Scientist: The target is a polymer-forming cytoskeletal protein from a Bacteroidales bacterium, or possibly one domain of it. The site is a run of strands and loops toward its C-terminal end.

The target sequence is MAKIFEQESGVNVIAEGSNLTGNIVTSGDCRIDGTMKGNIQSNAKVIVGATGSVEGEIVCKNIEIEGKIKANINVGELLCIRSNATLIGNVIAGKLSIEPGANFVGNCKMQNIKTEIPVVEKPEEEK

Our starting minibinder, 65 residues long, is SERSAEVTLDGDTVTLRVDENGDAYASYQPDEDAPSAEFIIEIDSDGYLVALDKNGNILARLRRQ

Computed backbone of the complex, before any changes:
């Protein structure tokens, strides 16, 4: 039986102790364990680890927050705020999960994952 | 004709709101002294704005217009 070599997805990691100011634009996952000031745009998942902090703006498909964020966030699907995490800012998300001990200050606009975007509108009208 | 619902669990409060355009919003007001509850907020398959507890029980459900 031939061995099947799984291709690992690229993960962008900002390690603990790192300080990054600028922009991240990627199609892959991001894990932030250091300090990030600026904008993150990913087509995939962003994880802000317990040692991580982000200030600025985040656009992604899914986000998991264990650390501290002061940012506006646009998440296409799931925003998960883990225990002891802090999120300060306004959010657009398809689903919001707030775990015990999480701290979220701001408003979340809930977005239907099935699109009803005005520009591509859209044959069916909302009720 | 904005609609809203407040849900408090273990002192933590989630406010669900649907505005005149049918846009859905959630905000969170944790109790400073109590253990935090778990909330899940989403738009369900029928298009309603829903708040759920950790067991999947519906705590509040608002229709979008």
């Amino acid at each position: 039986m031939a061995k099947i070599f799984e291709q690992e997805s690229g993960v962008n990691v900002i390690a603990e102790g790192s300080n990054l100011t600028g922009n991240i634009v990627t199609s892959g996952d991001c894990r932030i364990d250091g300090t990030m000031k600026g904008n993150i745009q990913s087509n995939a998942k962003v994880i802000v680890g317990a040692t991580g902090s982000v200030e600025g703006e985040i656009v992604c498909k899914n986000i998991e927050i264990e650390g501290k964020i002061k940012a506006n966030i646009n998440v296409g699907e799931l925003l998960c705020i883990r225990s002891n995490a802090t999120l300060i800012g306004n959010v657009i998300a398809g689903k919001l999960s707030i775990e015990p001990g999480a701290n979220f200050v701001g408003n979340c606009k809930m977005q239907n994952i099935k699109t009803e975007i005005p520009v591509v509108e859209k044959p069916e009208e909302e009720k | 004709s904005e609609r809203s619902a407040e849900v408090t669990l273990d002192g933590d409060t989630v406010t669900l709101r649907v505005d005149e355009n049918g846009d859905a919003y959630a905000s969170y007001q944790p109790d400073e002294d109590a253990p935090s509850a778990e909330f899940i907020i989403e738009i369900d398959s029928d298009g309603y704005l829903v708040a759920l507890d950790k067991n999947g029980n519906i705590l509040a459900r608002l229709r979008r217009q």

How do they meet?

Colleague: Every structure and every effect on binding here is computed, and none is measured. The binder's third strand pairs with the target's backbone, Ala24 to Met110 and Ala26 to Cys108. Its fourth strand does likewise, Phe39 to Ile98 and Ile41 to Leu96. Each step is compared with the incumbent, the best design so far.

Scientist: Does the A26L+R63N variant gain or lose affinity?

Colleague: It is predicted to lose a great deal. The binder's Ala26 pairs with the target's Cys108, while Arg63 has no steady contact. The variant has no reliable placement, so its contacts are unknown. Leucine may crowd the paired strands, though the two replacements can't be separated.

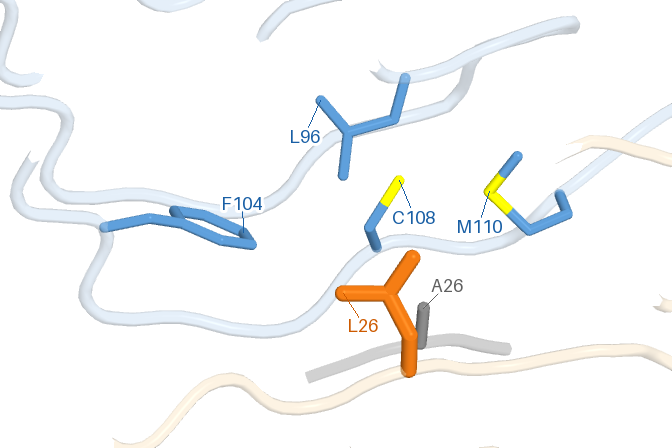
A26L is shown near the target's Leu96, Phe104, Cys108 and Met110, with the old side chain gray, the new one orange and target residues blue. The close-ups each come from a single predicted structure, whose polar contacts are dashed; a bond that most other predictions lack is treated as absent in the text.

Scientist: Does S36N+I43T compromise binding?

Colleague: Yes, predicted binding is badly compromised. Binder residue 36 only grazes the target's Pro100, before and after. Ile43 rests against the target's Met110, Gln111 and Asn112, whereas the smaller, more polar threonine just brushes Ile113. That lost packing may contribute, but so may Asn36.

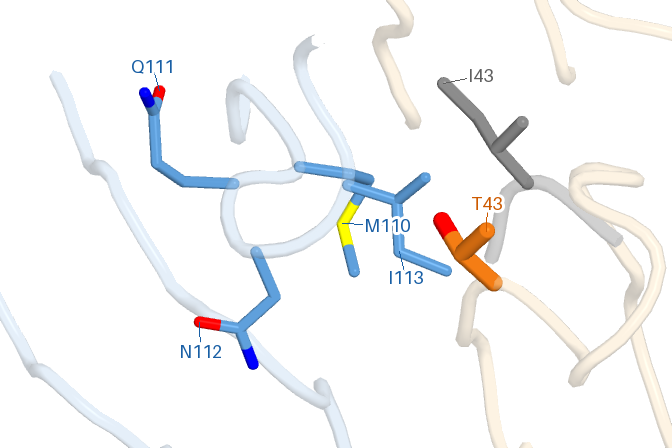
I43T is shown with the target's Met110, Gln111, Asn112 and Ile113.

Scientist: Relative to the incumbent, does A24T+R63Q lose or gain affinity?

Colleague: It loses affinity in the prediction. The binder's Thr24 keeps alanine's backbone pairing with the target's Met110 and adds a hydrogen bond to that residue's backbone. Position 63 has no steady contact either way. These contacts don't explain the loss.

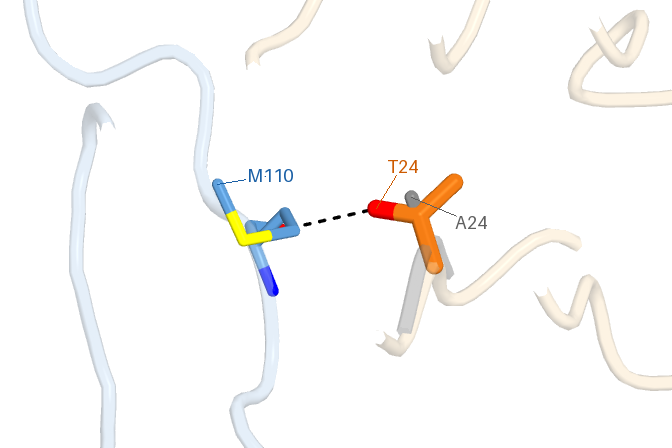
A24T is shown beside the target's Met110.

Scientist: Does A26G+E38Y reduce the binder's hold?

Colleague: Yes, the modelled hold is greatly reduced. In the incumbent, Ala26 pairs with the target's Cys108 and Glu38 lies against its Pro100, but the variant can't be placed with confidence. Glycine could loosen the strand, or tyrosine could be too bulky for the loop.

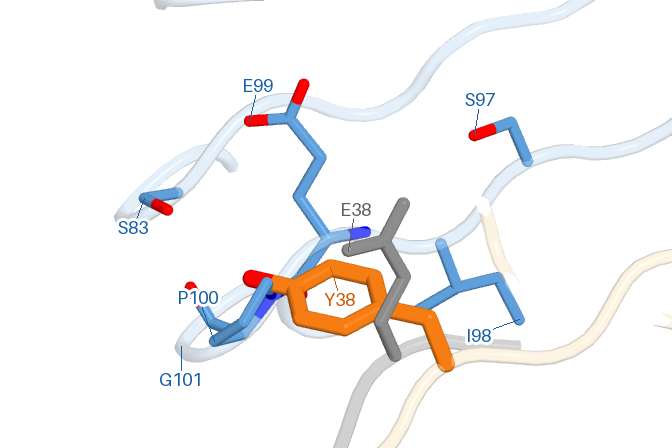
E38Y, with the variant laid onto the earlier design's pose, is shown near the target's Ser97, Ile98, Glu99 and Pro100.

Scientist: Does P30A+L49F gain or lose affinity?

Colleague: Predicted affinity falls sharply. The binder's Pro30 only skims the target's Asn103, while Leu49, on the fifth strand, leans on the target's Met110. No dependable arrangement emerges for the variant. A rigid aromatic ring may fit the methionine poorly, although removing proline could also matter.

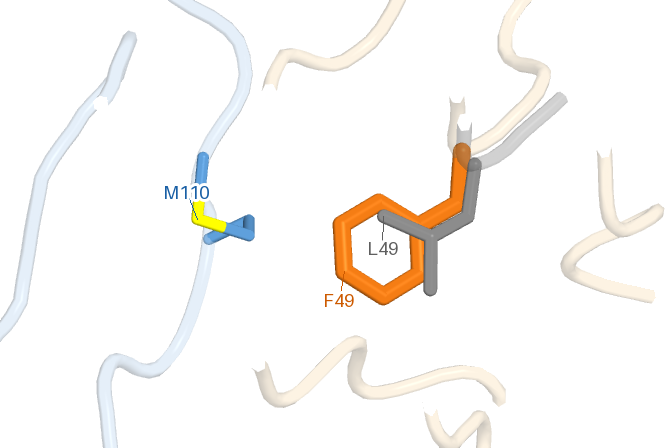
L49F is shown beside the target's Met110.

Scientist: Is binding compromised by A26F+S27H?

Colleague: Yes, severely, according to the prediction. The binder's Ala26 pairs with the target's Cys108, and Ser27 lightly touches its Gly106 and Asn107. With rings at both positions, the placement becomes uncertain. I suspect there is too little room along this strand.

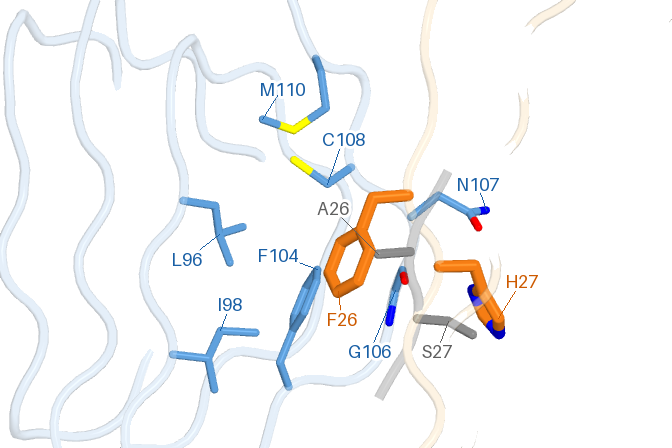
A26F+S27H is shown with target residues including Phe104, Gly106, Asn107 and Cys108.

Scientist: What about I40L alone, a loss or a gain?

Colleague: A large predicted loss. The binder's Ile40 lies against the target's Lys95, and with leucine there is no trustworthy placement. The two are the same size, but isoleucine branches next to the backbone, which favors strands. That may matter here, between the backbone-pairing Phe39 and Ile41.

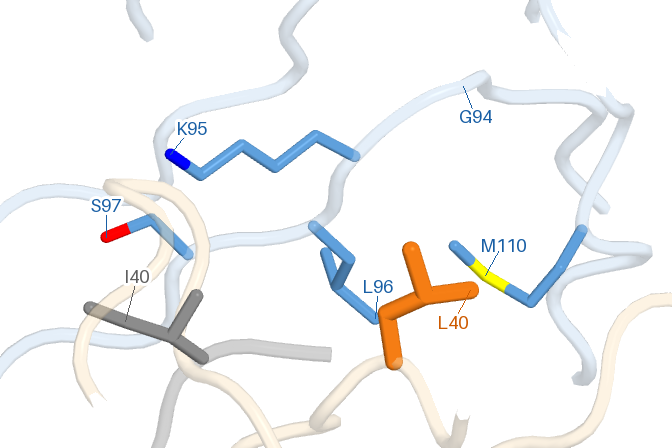
I40L, with the variant laid onto the earlier design's pose, is shown near the target's Lys95, Leu96 and Ser97.

Scientist: Does E32P+S36G weaken the hold?

Colleague: No, the predicted hold becomes firmer, and this is the new incumbent. Binder position 32 has no steady contact before or after, and 36 still only grazes the target's Pro100. The binder's Glu38 even loses its packing against that proline, so the contacts don't explain the gain. Proline restricts a backbone and glycine permits unusual turns, so perhaps the loop takes a better shape.

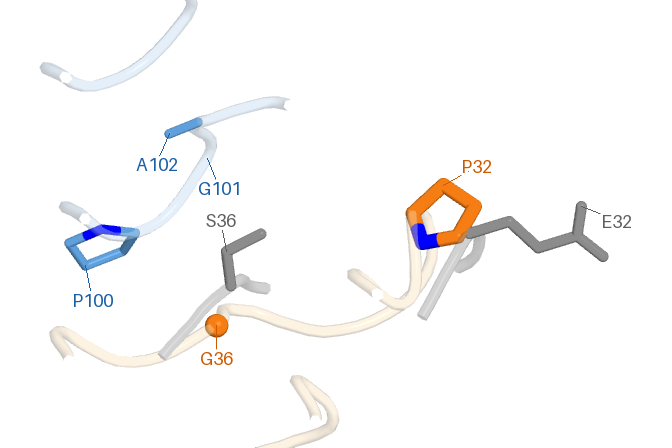
E32P+S36G is shown near the target's Pro100, Gly101 and Ala102.

Scientist: On that incumbent, does E42Y+L49R gain or lose affinity?

Colleague: It is expected to lose heavily. The binder's Glu42 lies against the target's Lys95 and forms a salt bridge with it, and Leu49 contacts the target's Met110. The variant's position is unresolved. A charged arginine seems a poor neighbor for methionine, but tyrosine may share the blame.

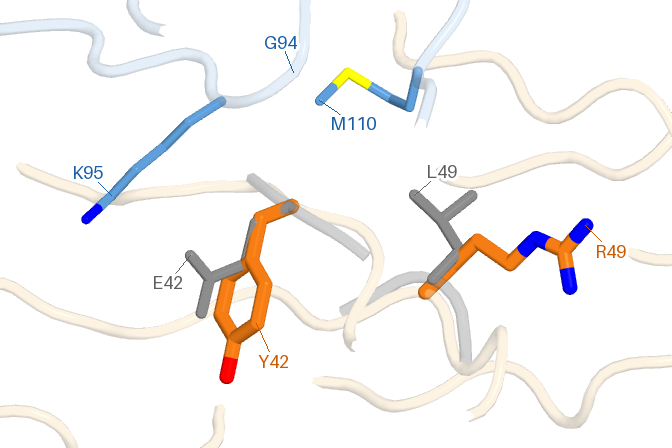
E42Y+L49R, with the variant laid onto the earlier design's pose, is shown with the target's Gly94, Lys95 and Met110.

Scientist: Does E38H compromise binding?

Colleague: It doesn't; it strengthens predicted binding and is carried forward. The binder's Glu38 only skirts the target from Ser97 to Pro100. Histidine hydrogen-bonds to Ser97 and settles against Glu99 and Pro100. Its compact polar ring seems to suit this spot, and it removes a negative charge near the target's glutamate. The gain comes despite the binder's Asp23 losing its salt bridge to the target's Lys109.

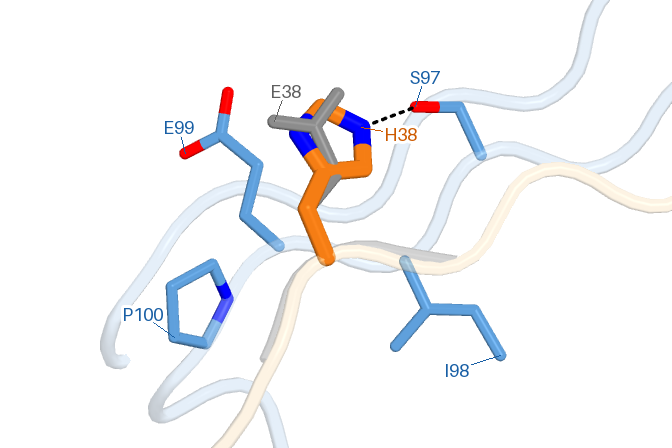
E38H, with the old binder laid onto the new pose, is shown with the target's Ser97, Ile98, Glu99 and Pro100.

Scientist: Against this incumbent, does D12G+P30R lose or gain affinity?

Colleague: It gains predicted affinity and takes over as incumbent. Binder position 12 has no steady contact in either form. Pro30 merely brushes the target's Ala102 and Asn103, whereas arginine lies against Gly101 and hydrogen-bonds to Asn103 and to the backbone of Gly101 and Ala102. The binder's Pro35 also gains a backbone bond with Gly101, while its Tyr28 loses a hydrogen bond to Ala102. Arginine's reach and hydrogen-bond donors plausibly suit this loop, though its effect isn't isolated.

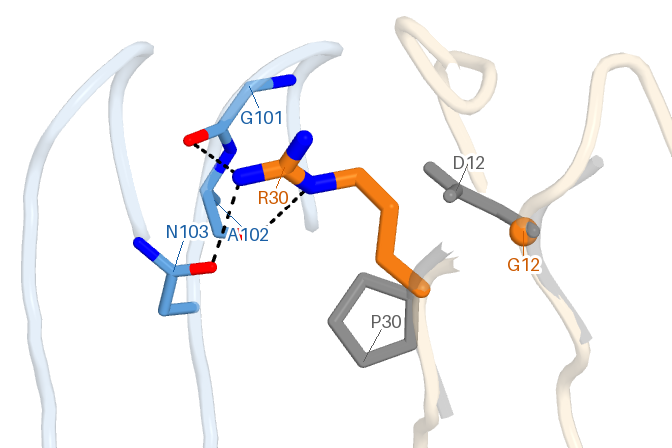
D12G+P30R is shown with the target's Gly101, Ala102 and Asn103.

Scientist: Does A26N+E42Q reduce the hold?

Colleague: Yes, the computed hold is much weaker. The binder's Asn26 keeps the backbone pairing with the target's Cys108 and now presses against it. Gln42 stays against the target's Lys95 but loses the salt bridge, and the binder shifts on the target. A larger, polar side chain at 26 may force that shift.

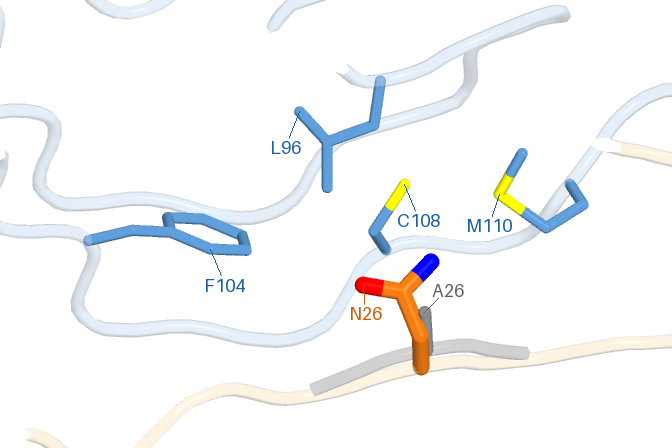
A26N, with the old binder laid onto the new pose, is shown near the target's Leu96, Phe104, Cys108 and Met110.

Scientist: Does F39Y+E42K gain or lose affinity?

Colleague: Neither; predicted affinity is about unchanged, and the incumbent stays. The binder's Tyr39 keeps phenylalanine's backbone bond with the target's Ile98. Lys42 still lies along the target's Lys95, without a salt bridge. Tolerating a reversed charge suggests the bridge is dispensable, which points toward Asn26 in the previous step.

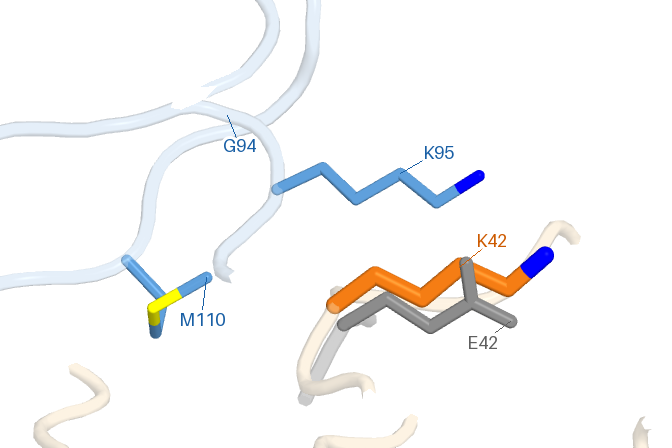
E42K is shown with the target's Gly94, Lys95 and Met110.

Scientist: Does Y28P+I41V compromise binding?

Colleague: Yes, predicted binding suffers greatly. Like tyrosine, the binder's Pro28 contacts the target's Ile98 and Phe104. Val41 keeps isoleucine's backbone bond with the target's Leu96 and its contact with Leu96 and Met110. The binder's Ser27 even gains a hydrogen bond to Asn107. The partners alone don't explain the loss, but smaller side chains may cover this hydrophobic surface less fully, and proline tends to disrupt strands.

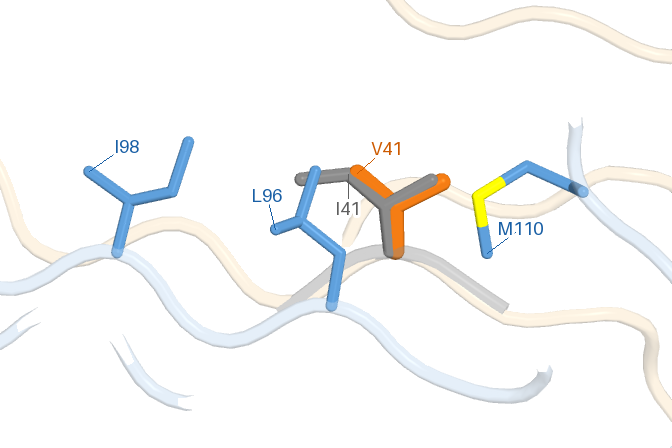
I41V is shown with the target's Leu96, Ile98 and Met110.

Scientist: Is D23N+A26R a loss or a gain against the incumbent?

Colleague: A steep predicted loss. The binder's Asp23 rests on the target's Lys109 and Ala26 pairs with its Cys108, but the variant has no convincing placement. Both larger residues and glycine at 26 accompany large losses, so alanine may be a close fit, although it is never replaced alone.

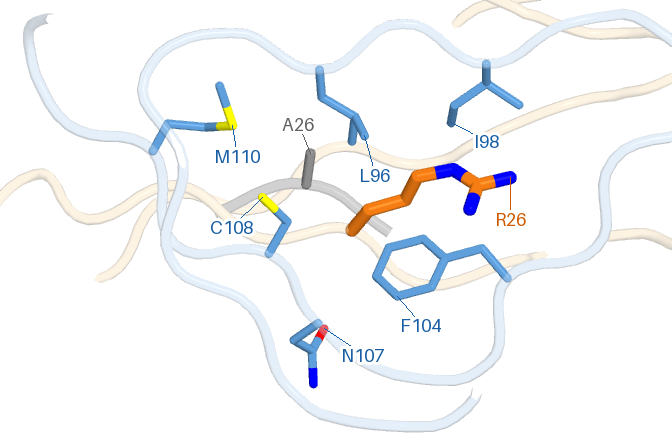
A26R, with the variant laid onto the earlier design's pose, is shown with target residues including Leu96, Phe104, Cys108 and Met110.

Scientist: Does R30Q+E42T loosen the hold?

Colleague: No, the modelled hold is essentially unaffected, and we keep the incumbent. The binder's Gln30 gives up arginine's hydrogen bonds and only skims the target's Gly101, Ala102 and Asn103. Thr42 loses the salt bridge, stays against the target's Lys95 and hydrogen-bonds to the backbone of Gly94. Either the changes offset each other, or arginine's bonds matter less than they appear to.

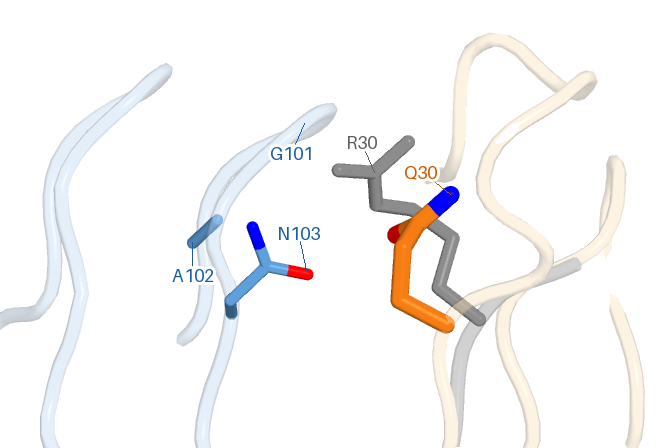
R30Q is shown with the target's Gly101, Ala102 and Asn103.

Scientist: Does I43T+R64Y gain or lose affinity?

Colleague: Neither to any real extent in the prediction, so the incumbent remains. The binder's Ile43 sits against the target's Met110 and Gln111, while threonine only grazes Met110 and Asn112. Tyr64 loses arginine's faint contact with Asn112. So Thr43 can be tolerated, and the earlier loss with S36N+I43T may reflect Asn36 or the different background.

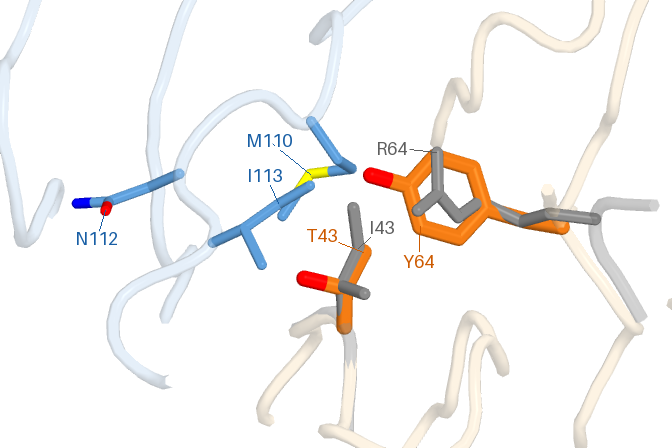
I43T+R64Y, with the old binder laid onto the new pose, is shown with the target's Met110, Asn112 and Ile113.

Scientist: Which design is best overall?

Colleague: The one carrying D12G+P30R+E32P+S36G+E38H. It is predicted to bind far better than the start, with a confidently modelled interface.

Its sequence is SERSAEVTLDGGTVTLRVDENGDAYASYQRDPDAPGAHFIIEIDSDGYLVALDKNGNILARLRRQ

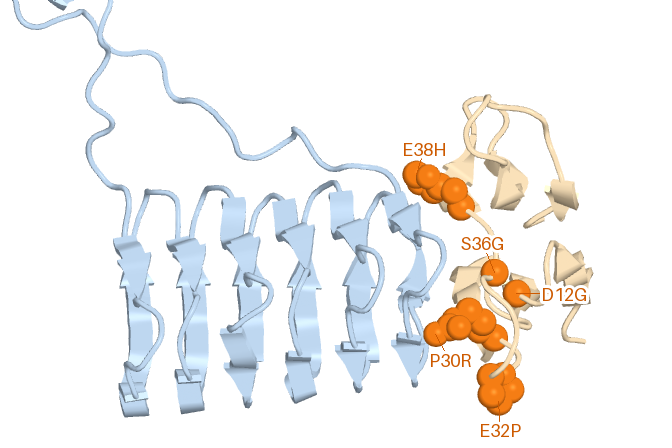
The whole final complex is shown with the target pale blue, the binder pale orange and the side chains that differ from the start as orange spheres.

Scientist: So what does this target want from a binder?

Colleague: The predictions favor preserving the strand pairing, with binder positions 24 and 26 against the target's Met110 and Cys108, and 39 and 41 against its Ile98 and Leu96. They favor alanine at 24 and especially 26, and isoleucine at 40 beside the target's Lys95. The binder's Tyr28, Ile41 and Leu49 supply hydrophobic cover for the target's Leu96, Ile98, Phe104 and Met110.

The predicted gains involve the binder's loop and the strand end beside it, near the target's Ser97 to Asn103. Histidine at 38 has the clearest support, while Pro32 with Gly36, and Arg30 with Gly12, are supported only as pairs. Position 42 accepts lysine or threonine in the combinations tried, and 39 and 43 also show some latitude.

The predictions argue against leucine at 40 and, on evidence from paired replacements, against bulk or glycine at 26, phenylalanine or arginine at 49, and shrinking 28 and 41 together.